# Redesigning a minibinder against ADP-heptose synthase

Our target is bacterial ADP-heptose synthase, possibly just one domain of it: MSSVGQILTRDDLVRRVQEDRAAGRTIAFANGCFDLLHVGHIRYLEAAAAEADRLIVAVNDDESVRRLKGEGRPILAAHDRAELVAALRWVDYVVIFPEPTAGPLLTALEPDVHCKGTDYTADSVPERDIVLGYGGRVAIVGDPKDHSTRDLLARIGKST

Our starting binder has 89 residues: SKREEKMYQLLMTIIGYLSSKKKAKKYIKKLKKTKSEKKRKAAKALVKYYARRAKEAYEEILKLAKELGISEEELEELIKEIAEEMAKQ

The two are predicted to dock like this:
Amino acid sequence: MSSVGQILTRDDLVRRVQEDRAAGRTIAFANGCFDLLHVGHIRYLEAAAAEADRLIVAVNDDESVRRLKGEGRPILAAHDRAELVAALRWVDYVVIFPEPTAGPLLTALEPDVHCKGTDYTADSVPERDIVLGYGGRVAIVGDPKDHSTRDLLARIGKST
Amino acid sequence: SKREEKMYQLLMTIIGYLSSKKKAKKYIKKLKKTKSEKKRKAAKALVKYYARRAKEAYEEILKLAKELGISEEELEELIKEIAEEMAKQ
């Protein structure tokens, strides 16, 4: 039996978040490509989960990753990346999204905390205005130095 | 500048505060109309949820106003102006 957490459609996730709120639970949100998970992702998501009662992780679809990272990326298909993320014990919900930014998801879900890695400052987070405008907050979480998928590929002798 | 960026952050946080207050009022209204005990319990939880979100935003507003040297009277006027502007939309 797959231990995949709840990979949800956007509509199902909206309903689940409303149920969580009605039960008094707070929601944290993190997003990324998550192509070839590494310890930086793990620490980032664990720290994001500590910000609230439930953690949503939004994973870019394949076309979005290709546009962001170039040809040869993603290495793993979106559903594989989502399944790996959903297997982490701190992750409650996973959603795959096609938009170039998390803005539309944030508008639809209005999570209490939008979590970004330490390569951002609070004022450099692209979705800051959306989050502040619906009454949420931004949190910078994780380790000061993250390992990227590009760095990992370079270490094992694979690069594009 | 840093001051302009912090002022913009204050304005956006005030918008978020007012949005949360509006949602709390929305669920107070729904609570008055709800007959089911299960639905009343859910509406009460959402009132508490949005009230807590508004309280947290207000605490951040006070912190930012202090850092910017804005008096409580000036802050009250600013919040009122933003609320009036939001009501036009």
């Amino acid at each position: 039996m797959s231990s995949v957490g709840q990979i949800l459609t956007r509509d199902d996730l909206v309903r689940r978040v409303q149920e969580d709120r009605a039960a008094g639970r707070t929601i944290a949100f993190a997003n990324g490509c998550f192509d070839l998970l590494h310890v930086g992702h793990i620490r980032y998501l664990e720290a994001a989960a500590a910000e609230a009662d439930r953690l949503i992780v939004a994973v870019n679809d394949d076309e979005s990753v290709r546009r962001l990272k170039g040809e040869g990326r993603p290495i793993l298909a979106a559903h594989d990346r989502a399944e790996l993320v959903a297997a982490l014990r701190w992750v409650d919900y996973v959603v795959i999204f096609p938009e170039p930014t998390a803005g539309p998801l944030l508008t639809a879900l209005e999570p209490d905390v939008h979590c970004k890695g330490t390569d951002y400052t609070a004022d450099s987070v692209p979705e800051r205005d959306i989050v502040l405008g619906y009454g949420g907050r931004v949190a910078i979480v994780g380790d000061p130095k993250d390992h990227s998928t590009r760095d990992l590929l370079a270490r094992i002798g694979k690069s594009t | 500048s840093k001051r302009e960026e912090k002022m913009y952050q204050l304005l956006m946080t005030i918008i978020g505060y007012l949005s949360s207050k509006k949602k709390a009022k929305k669920y107070i209204k729904k609570l008055k109309k709800t007959k089911s005990e299960k639905k009343r319990k859910a509406a009460k939880a959402l009132v508490k949820y949005y009230a807590r979100r508004a309280k947290e935003a207000y605490e951040e507003i006070l912190k930012l106003a202090k850092e910017l040297g804005i008096s409580e009277e000036e802050l009250e006027e600013l919040i009122k102006e933003i609320a009036e502007e939001m009501a036009k939309q």

The site has two neighboring parts. Binder helix 1 lies against the target helix carrying D129 and L132. Binder helix 2 covers target R21 and A22 and reaches the loop residues E110, D112 and G135.

All structures and binding effects here are computed, not measured, and may be mistaken. Each step changes the best design so far, which we call the template.

## R52Y

Judged against the template, R52Y confers diminished predicted binding. Binder R52, on helix 2, only grazes target T26, yet with tyrosine there the model cannot place the binder reliably. So faint a contact doesn't explain the loss.

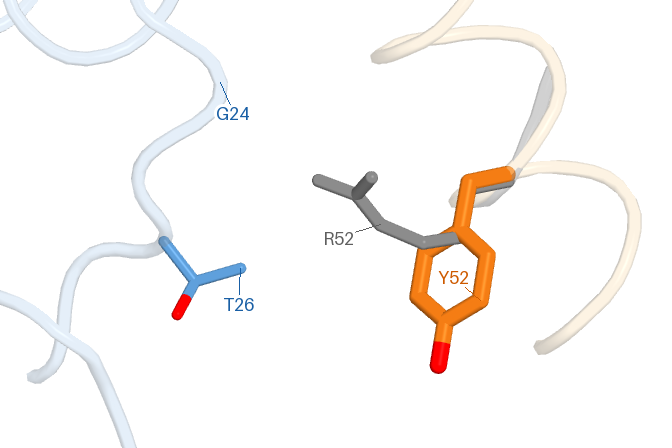
R52Y near target G24 and T26, with the old side chain gray, the new one orange and target residues blue. In every panel, a dashed line is a polar contact in that particular model; the text counts only contacts that most of the models share.

## Y49K

The model says Y49K greatly weakens the interface. Binder Y49, on helix 2, packs against target R21 and D112 and hydrogen-bonds to both. With lysine, no dependable pose emerges. Plausibly, a flexible positive chain is a poor substitute for a ring beside an arginine.

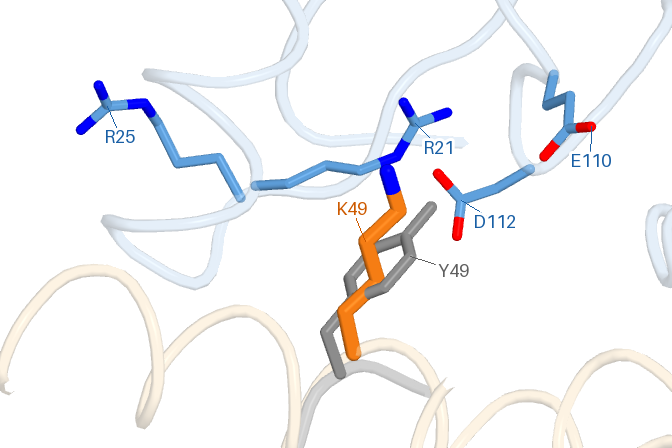
Y49K overlaid on the template's pose, with target R21 and D112.

## G16Q/A42I/Y50H

The short version for G16Q/A42I/Y50H: likely much worse binding. All three original residues brush the target, G16 at the L132–G135 stretch, A42 at A22 and Y50 at R21. The variant's placement is uncertain. Enlarging glycine or alanine could crowd the interface, but we can't separate the changes.

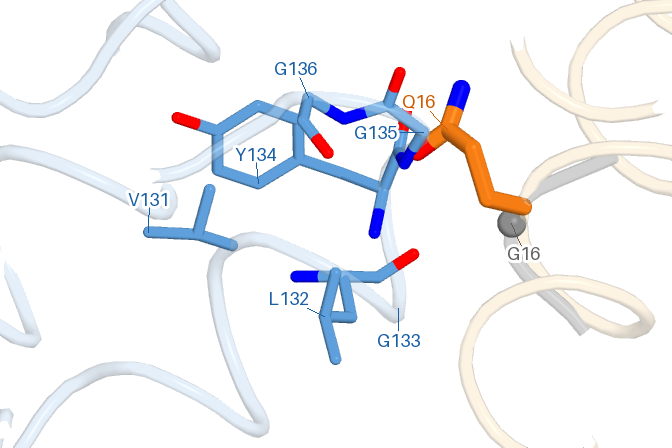
G16Q overlaid on the template's pose, with target L132 through G135.

## L46K/Y49F

Introducing L46K/Y49F sharply decreases predicted affinity, and leaves no convincing pose. Binder L46 normally rests on target R21 and A22. Lysine puts a charge on that patch while phenylalanine removes the neighboring tyrosine's hydroxyl, and either could contribute.

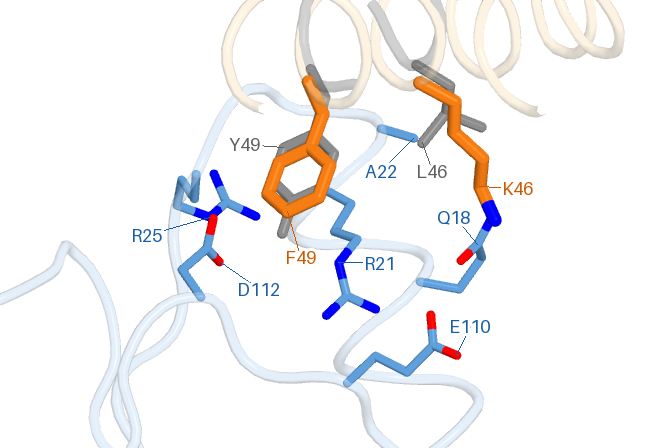
L46K/Y49F overlaid on the template's pose, with target R21, A22 and D112.

## L46A

So, L46A versus the template: the variant is expected to bind far more weakly. Here position 46 changes alone, and again the binder doesn't settle. Alanine is nonpolar but short, which suggests that leucine's bulk is needed to cover target A22 and the hydrocarbon stem of R21.

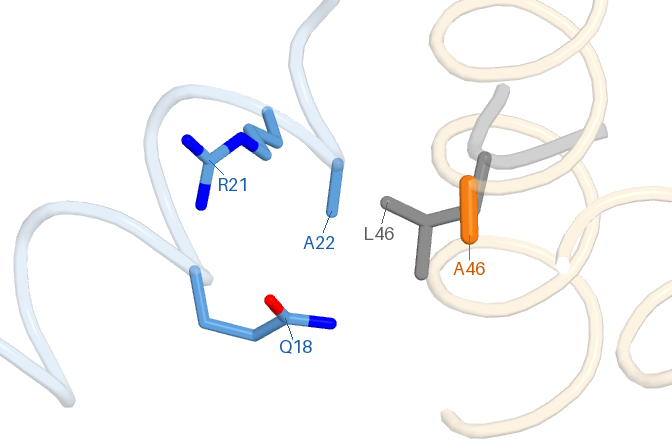
L46A overlaid on the template's pose, with target R21 and A22.

## M12K/S20F/R52K

Against the template, M12K/S20F/R52K confers about the same predicted binding, but in a different pose. Binder M12 lay on target D129 and L132, whereas K12 meets T149. Position 20 moves from skimming Y134 and G135 to packing on P144, and K52 has no lasting contact. This tie says little about the original site, and we keep the template.

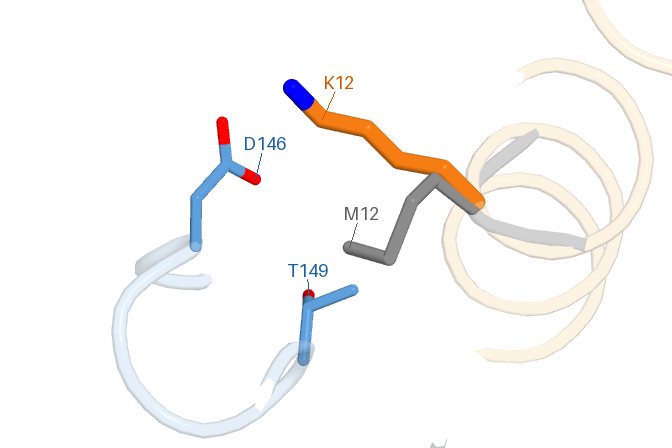
M12K with target D146 and T149, the old binder overlaid on the new pose.

## A57N

The model says A57N greatly strengthens the interface. Binder A57, on helix 2, has no consistent partner. Asparagine reaches target G135, packs against it and hydrogen-bonds to its backbone. Glycine leaves its backbone accessible, which probably suits a short amide. A57N enters the template.

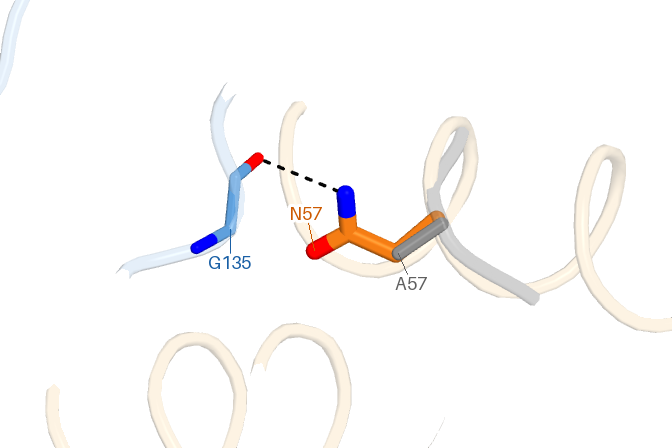
A57N beside target G135.

## Y8K/R53N

The short version for Y8K/R53N: likely much worse binding, with no trustworthy pose. Binder Y8 packs on target D129 and hydrogen-bonds to it. Binder R53 forms a salt bridge with D112 and hydrogen-bonds to the backbone of E110 and Y134. Asparagine lacks that charge and reach, making it the likelier culprit, though neither change is tested alone.

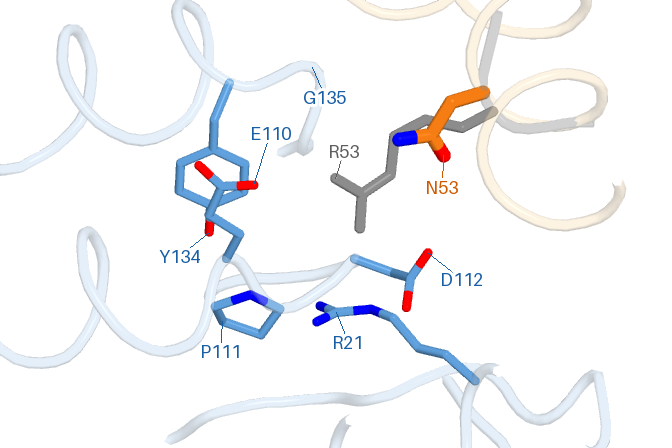
R53N overlaid on the template's pose, with target E110, D112 and Y134.

## Q9E/S36D

Introducing Q9E/S36D increases predicted affinity. On helix 1, Q9 just skims target L132, while E9 packs against R128 and forms a salt bridge with it. Binder position 36, in a loop, has no regular target contact before or after. The new charge pair is the natural suspect, but both changes arrive together and both join the template.

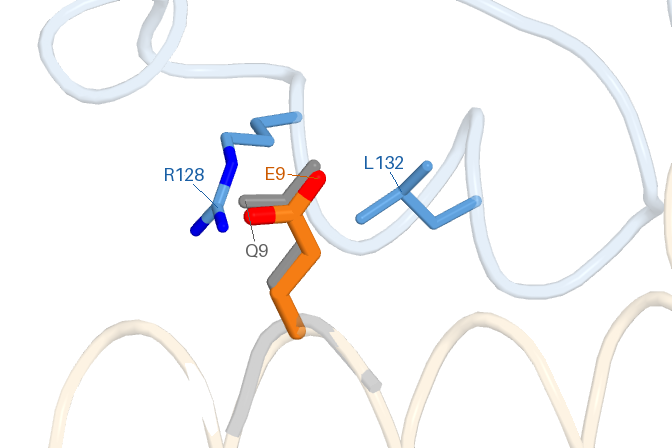
Q9E with target R128 and L132.

## Y49F

So, Y49F versus the template: the variant should bind more weakly, according to the model. The ring still packs on target R21 and T26, and now on D112, but the hydrogen bonds to R21 and D112 are gone. Binder R53 also stops packing on D112. With this ring, the hydroxyl appears to help.

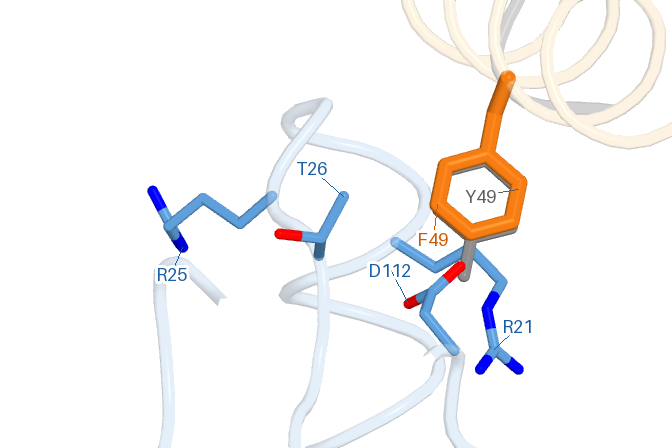
Y49F with target R21, T26 and D112.

## Y8R/A45T/V47I

Judged against the template, Y8R/A45T/V47I confers improved predicted binding. Binder R8 trades tyrosine's hydrogen bond and packing for a salt bridge with target D129. The larger T45 extends packing from target A22 to A23. Position 47 stays out of steady contact. Charge pairing and wider coverage could both help, and all three changes carry forward.

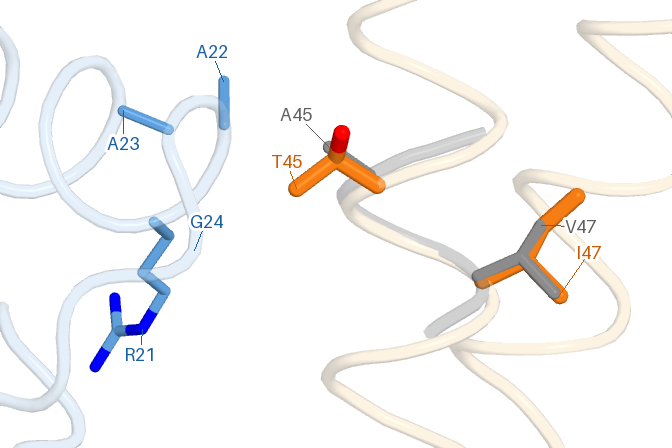
A45T/V47I with target R21, A22 and A23.

## Y49L

The model says Y49L leaves the interface about as strong. Leucine keeps the packing on target R21 but loses T26 and the hydrogen bonds, and binder T45 slips off A23. So those bonds aren't indispensable, and the contacts don't explain why leucine fares better than phenylalanine did on the earlier template. We keep Y49.

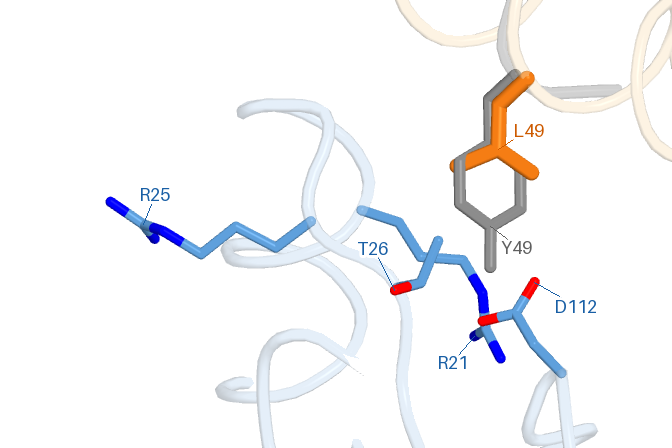
Y49L with target R21, T26 and D112.

## Y49D

The short version for Y49D: likely much worse binding. The model finds no clear placement. Aspartate might seem a partner for target R21, but it probably covers too little of that side chain and brings negative charge near D112.

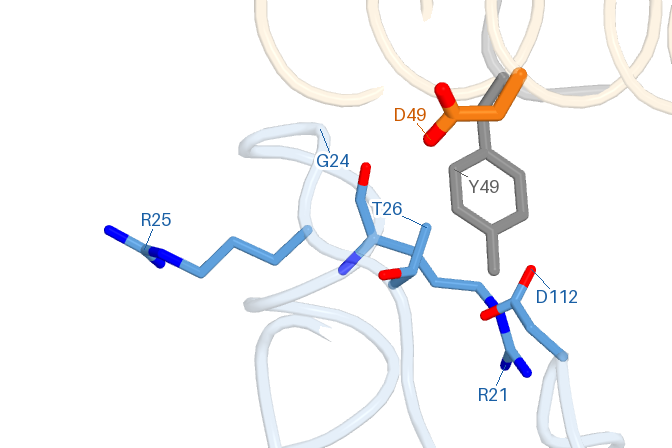
Y49D overlaid on the template's pose, with target R21 and D112.

## R8M/Y49F/R53K

Introducing R8M/Y49F/R53K sharply decreases predicted affinity, and the pose becomes unreliable. Methionine cannot keep the salt bridge to target D129, and phenylalanine lacks the hydroxyl. Lysine keeps R53's charge but not the branched tip that offers several hydrogen bonds at once. The blame can't be apportioned.

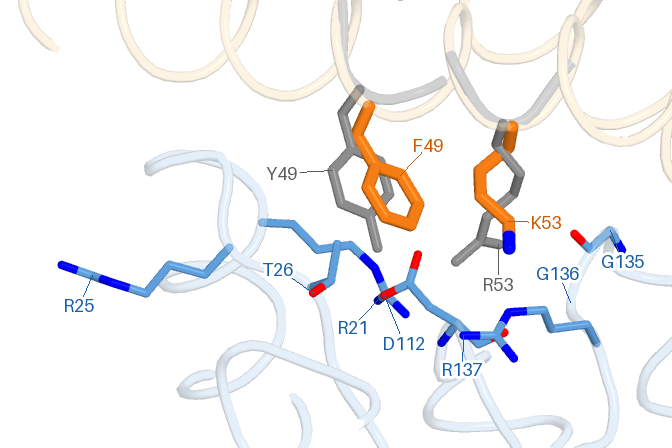
Y49F/R53K overlaid on the template's pose, with target R21, D112 and G135.

## R8N/Y49E

So, R8N/Y49E versus the template: far weaker predicted binding, without a settled pose. Asparagine gives up the charge facing target D129, and glutamate puts an acid near D112. That echoes Y49D, although the two changes are confounded.

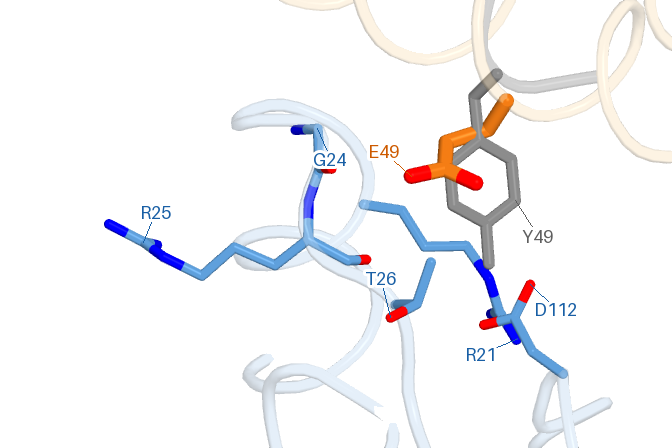
Y49E overlaid on the template's pose, with target R21 and D112.

## R52Q

Compared with the template, R52Q confers greatly diminished predicted binding. Binder R52 makes only glancing contact with target G24 and T26, yet the variant cannot be docked with confidence. As with tyrosine, the contacts offer no explanation, though both replacements remove a positive charge.

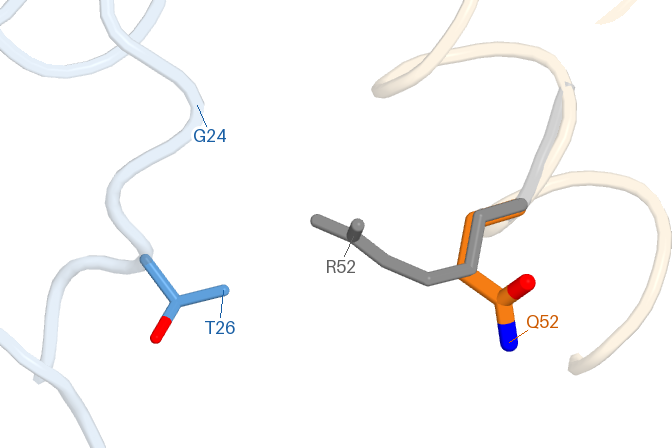
R52Q overlaid on the template's pose, with target G24 and T26.

## T13L

The model says T13L greatly weakens the interface. Binder T13, on helix 1, hardly meets target L132, while leucine packs against it. That looks like a sensible hydrophobic pairing, and it doesn't account for the drop. An added contact need not mean a better design.

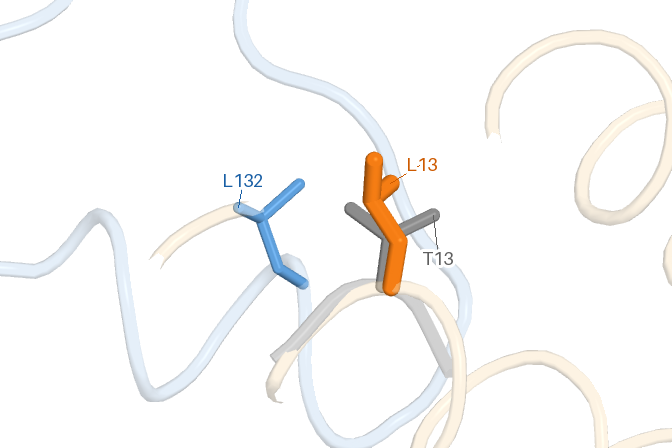
T13L beside target L132.

## Y50P/R53G

The short version for Y50P/R53G: likely much worse binding, with the placement unresolved. Glycine strips away R53's salt bridge to target D112 and its hydrogen bonds to the target backbone. Proline replaces a tyrosine that only grazes R21. Both residues also tend to destabilize helices, so helix 2 itself may suffer.

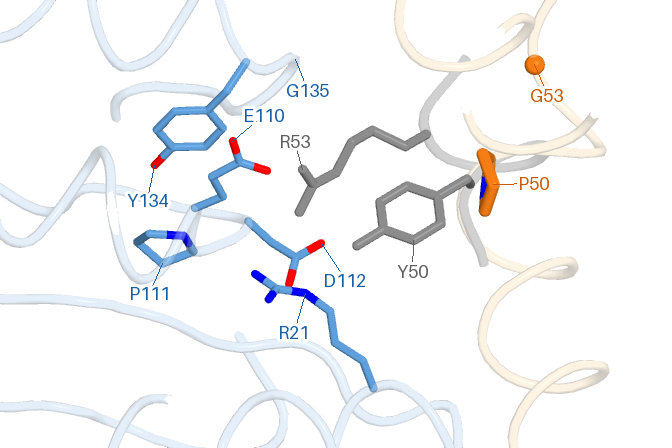
Y50P/R53G overlaid on the template's pose, with target R21, D112 and G135.

## The design with Y8R/Q9E/S36D/A45T/V47I/A57N

Our best design overall is this one: SKREEKMRELLMTIIGYLSSKKKAKKYIKKLKKTKDEKKRKAAKTLIKYYARRAKENYEEILKLAKELGISEEELEELIKEIAEEMAKQ

It is predicted to bind far better than the start, with a confidently modelled interface. Here binder E9 still packs on target R128, but the salt bridge to R128 comes from binder E5.

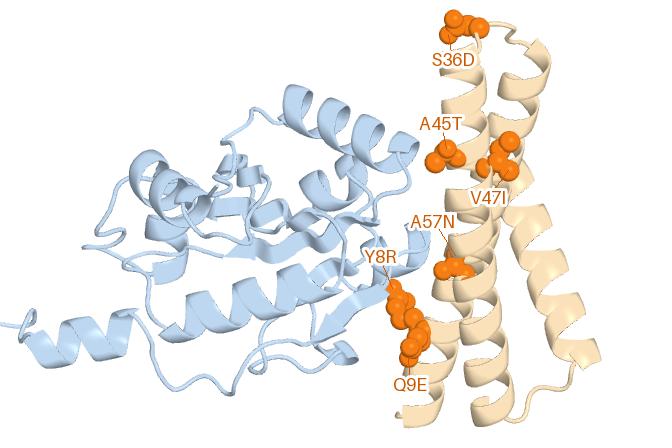
The final complex, with the target pale blue, the binder pale orange and the changed side chains as orange spheres.

## What this target wants

On binder helix 2, the predictions favor a bulky nonpolar L46 over target R21 and A22, and tyrosine at 49 between R21 and D112, with leucine a comparable alternative. They favor asparagine at 57 for the backbone of G135, the only gain traced to a single change. R53 ties together D112 and the nearby backbone, and every variant replacing it fares much worse, though always alongside other changes.

On helix 1, the favored design matches charges: R8 with target D129, E5 and E9 near R128, and K23 with E110. Binder M12 covers L132, while T45 on helix 2 covers A22 and A23. Support for these comes from grouped changes or modelled contacts alone.

The predictions argue against charge or phenylalanine at 49, alanine at 46, leucine at 13, and tyrosine or glutamine at 52. Those last two positions counsel care even with residues that scarcely reach the target.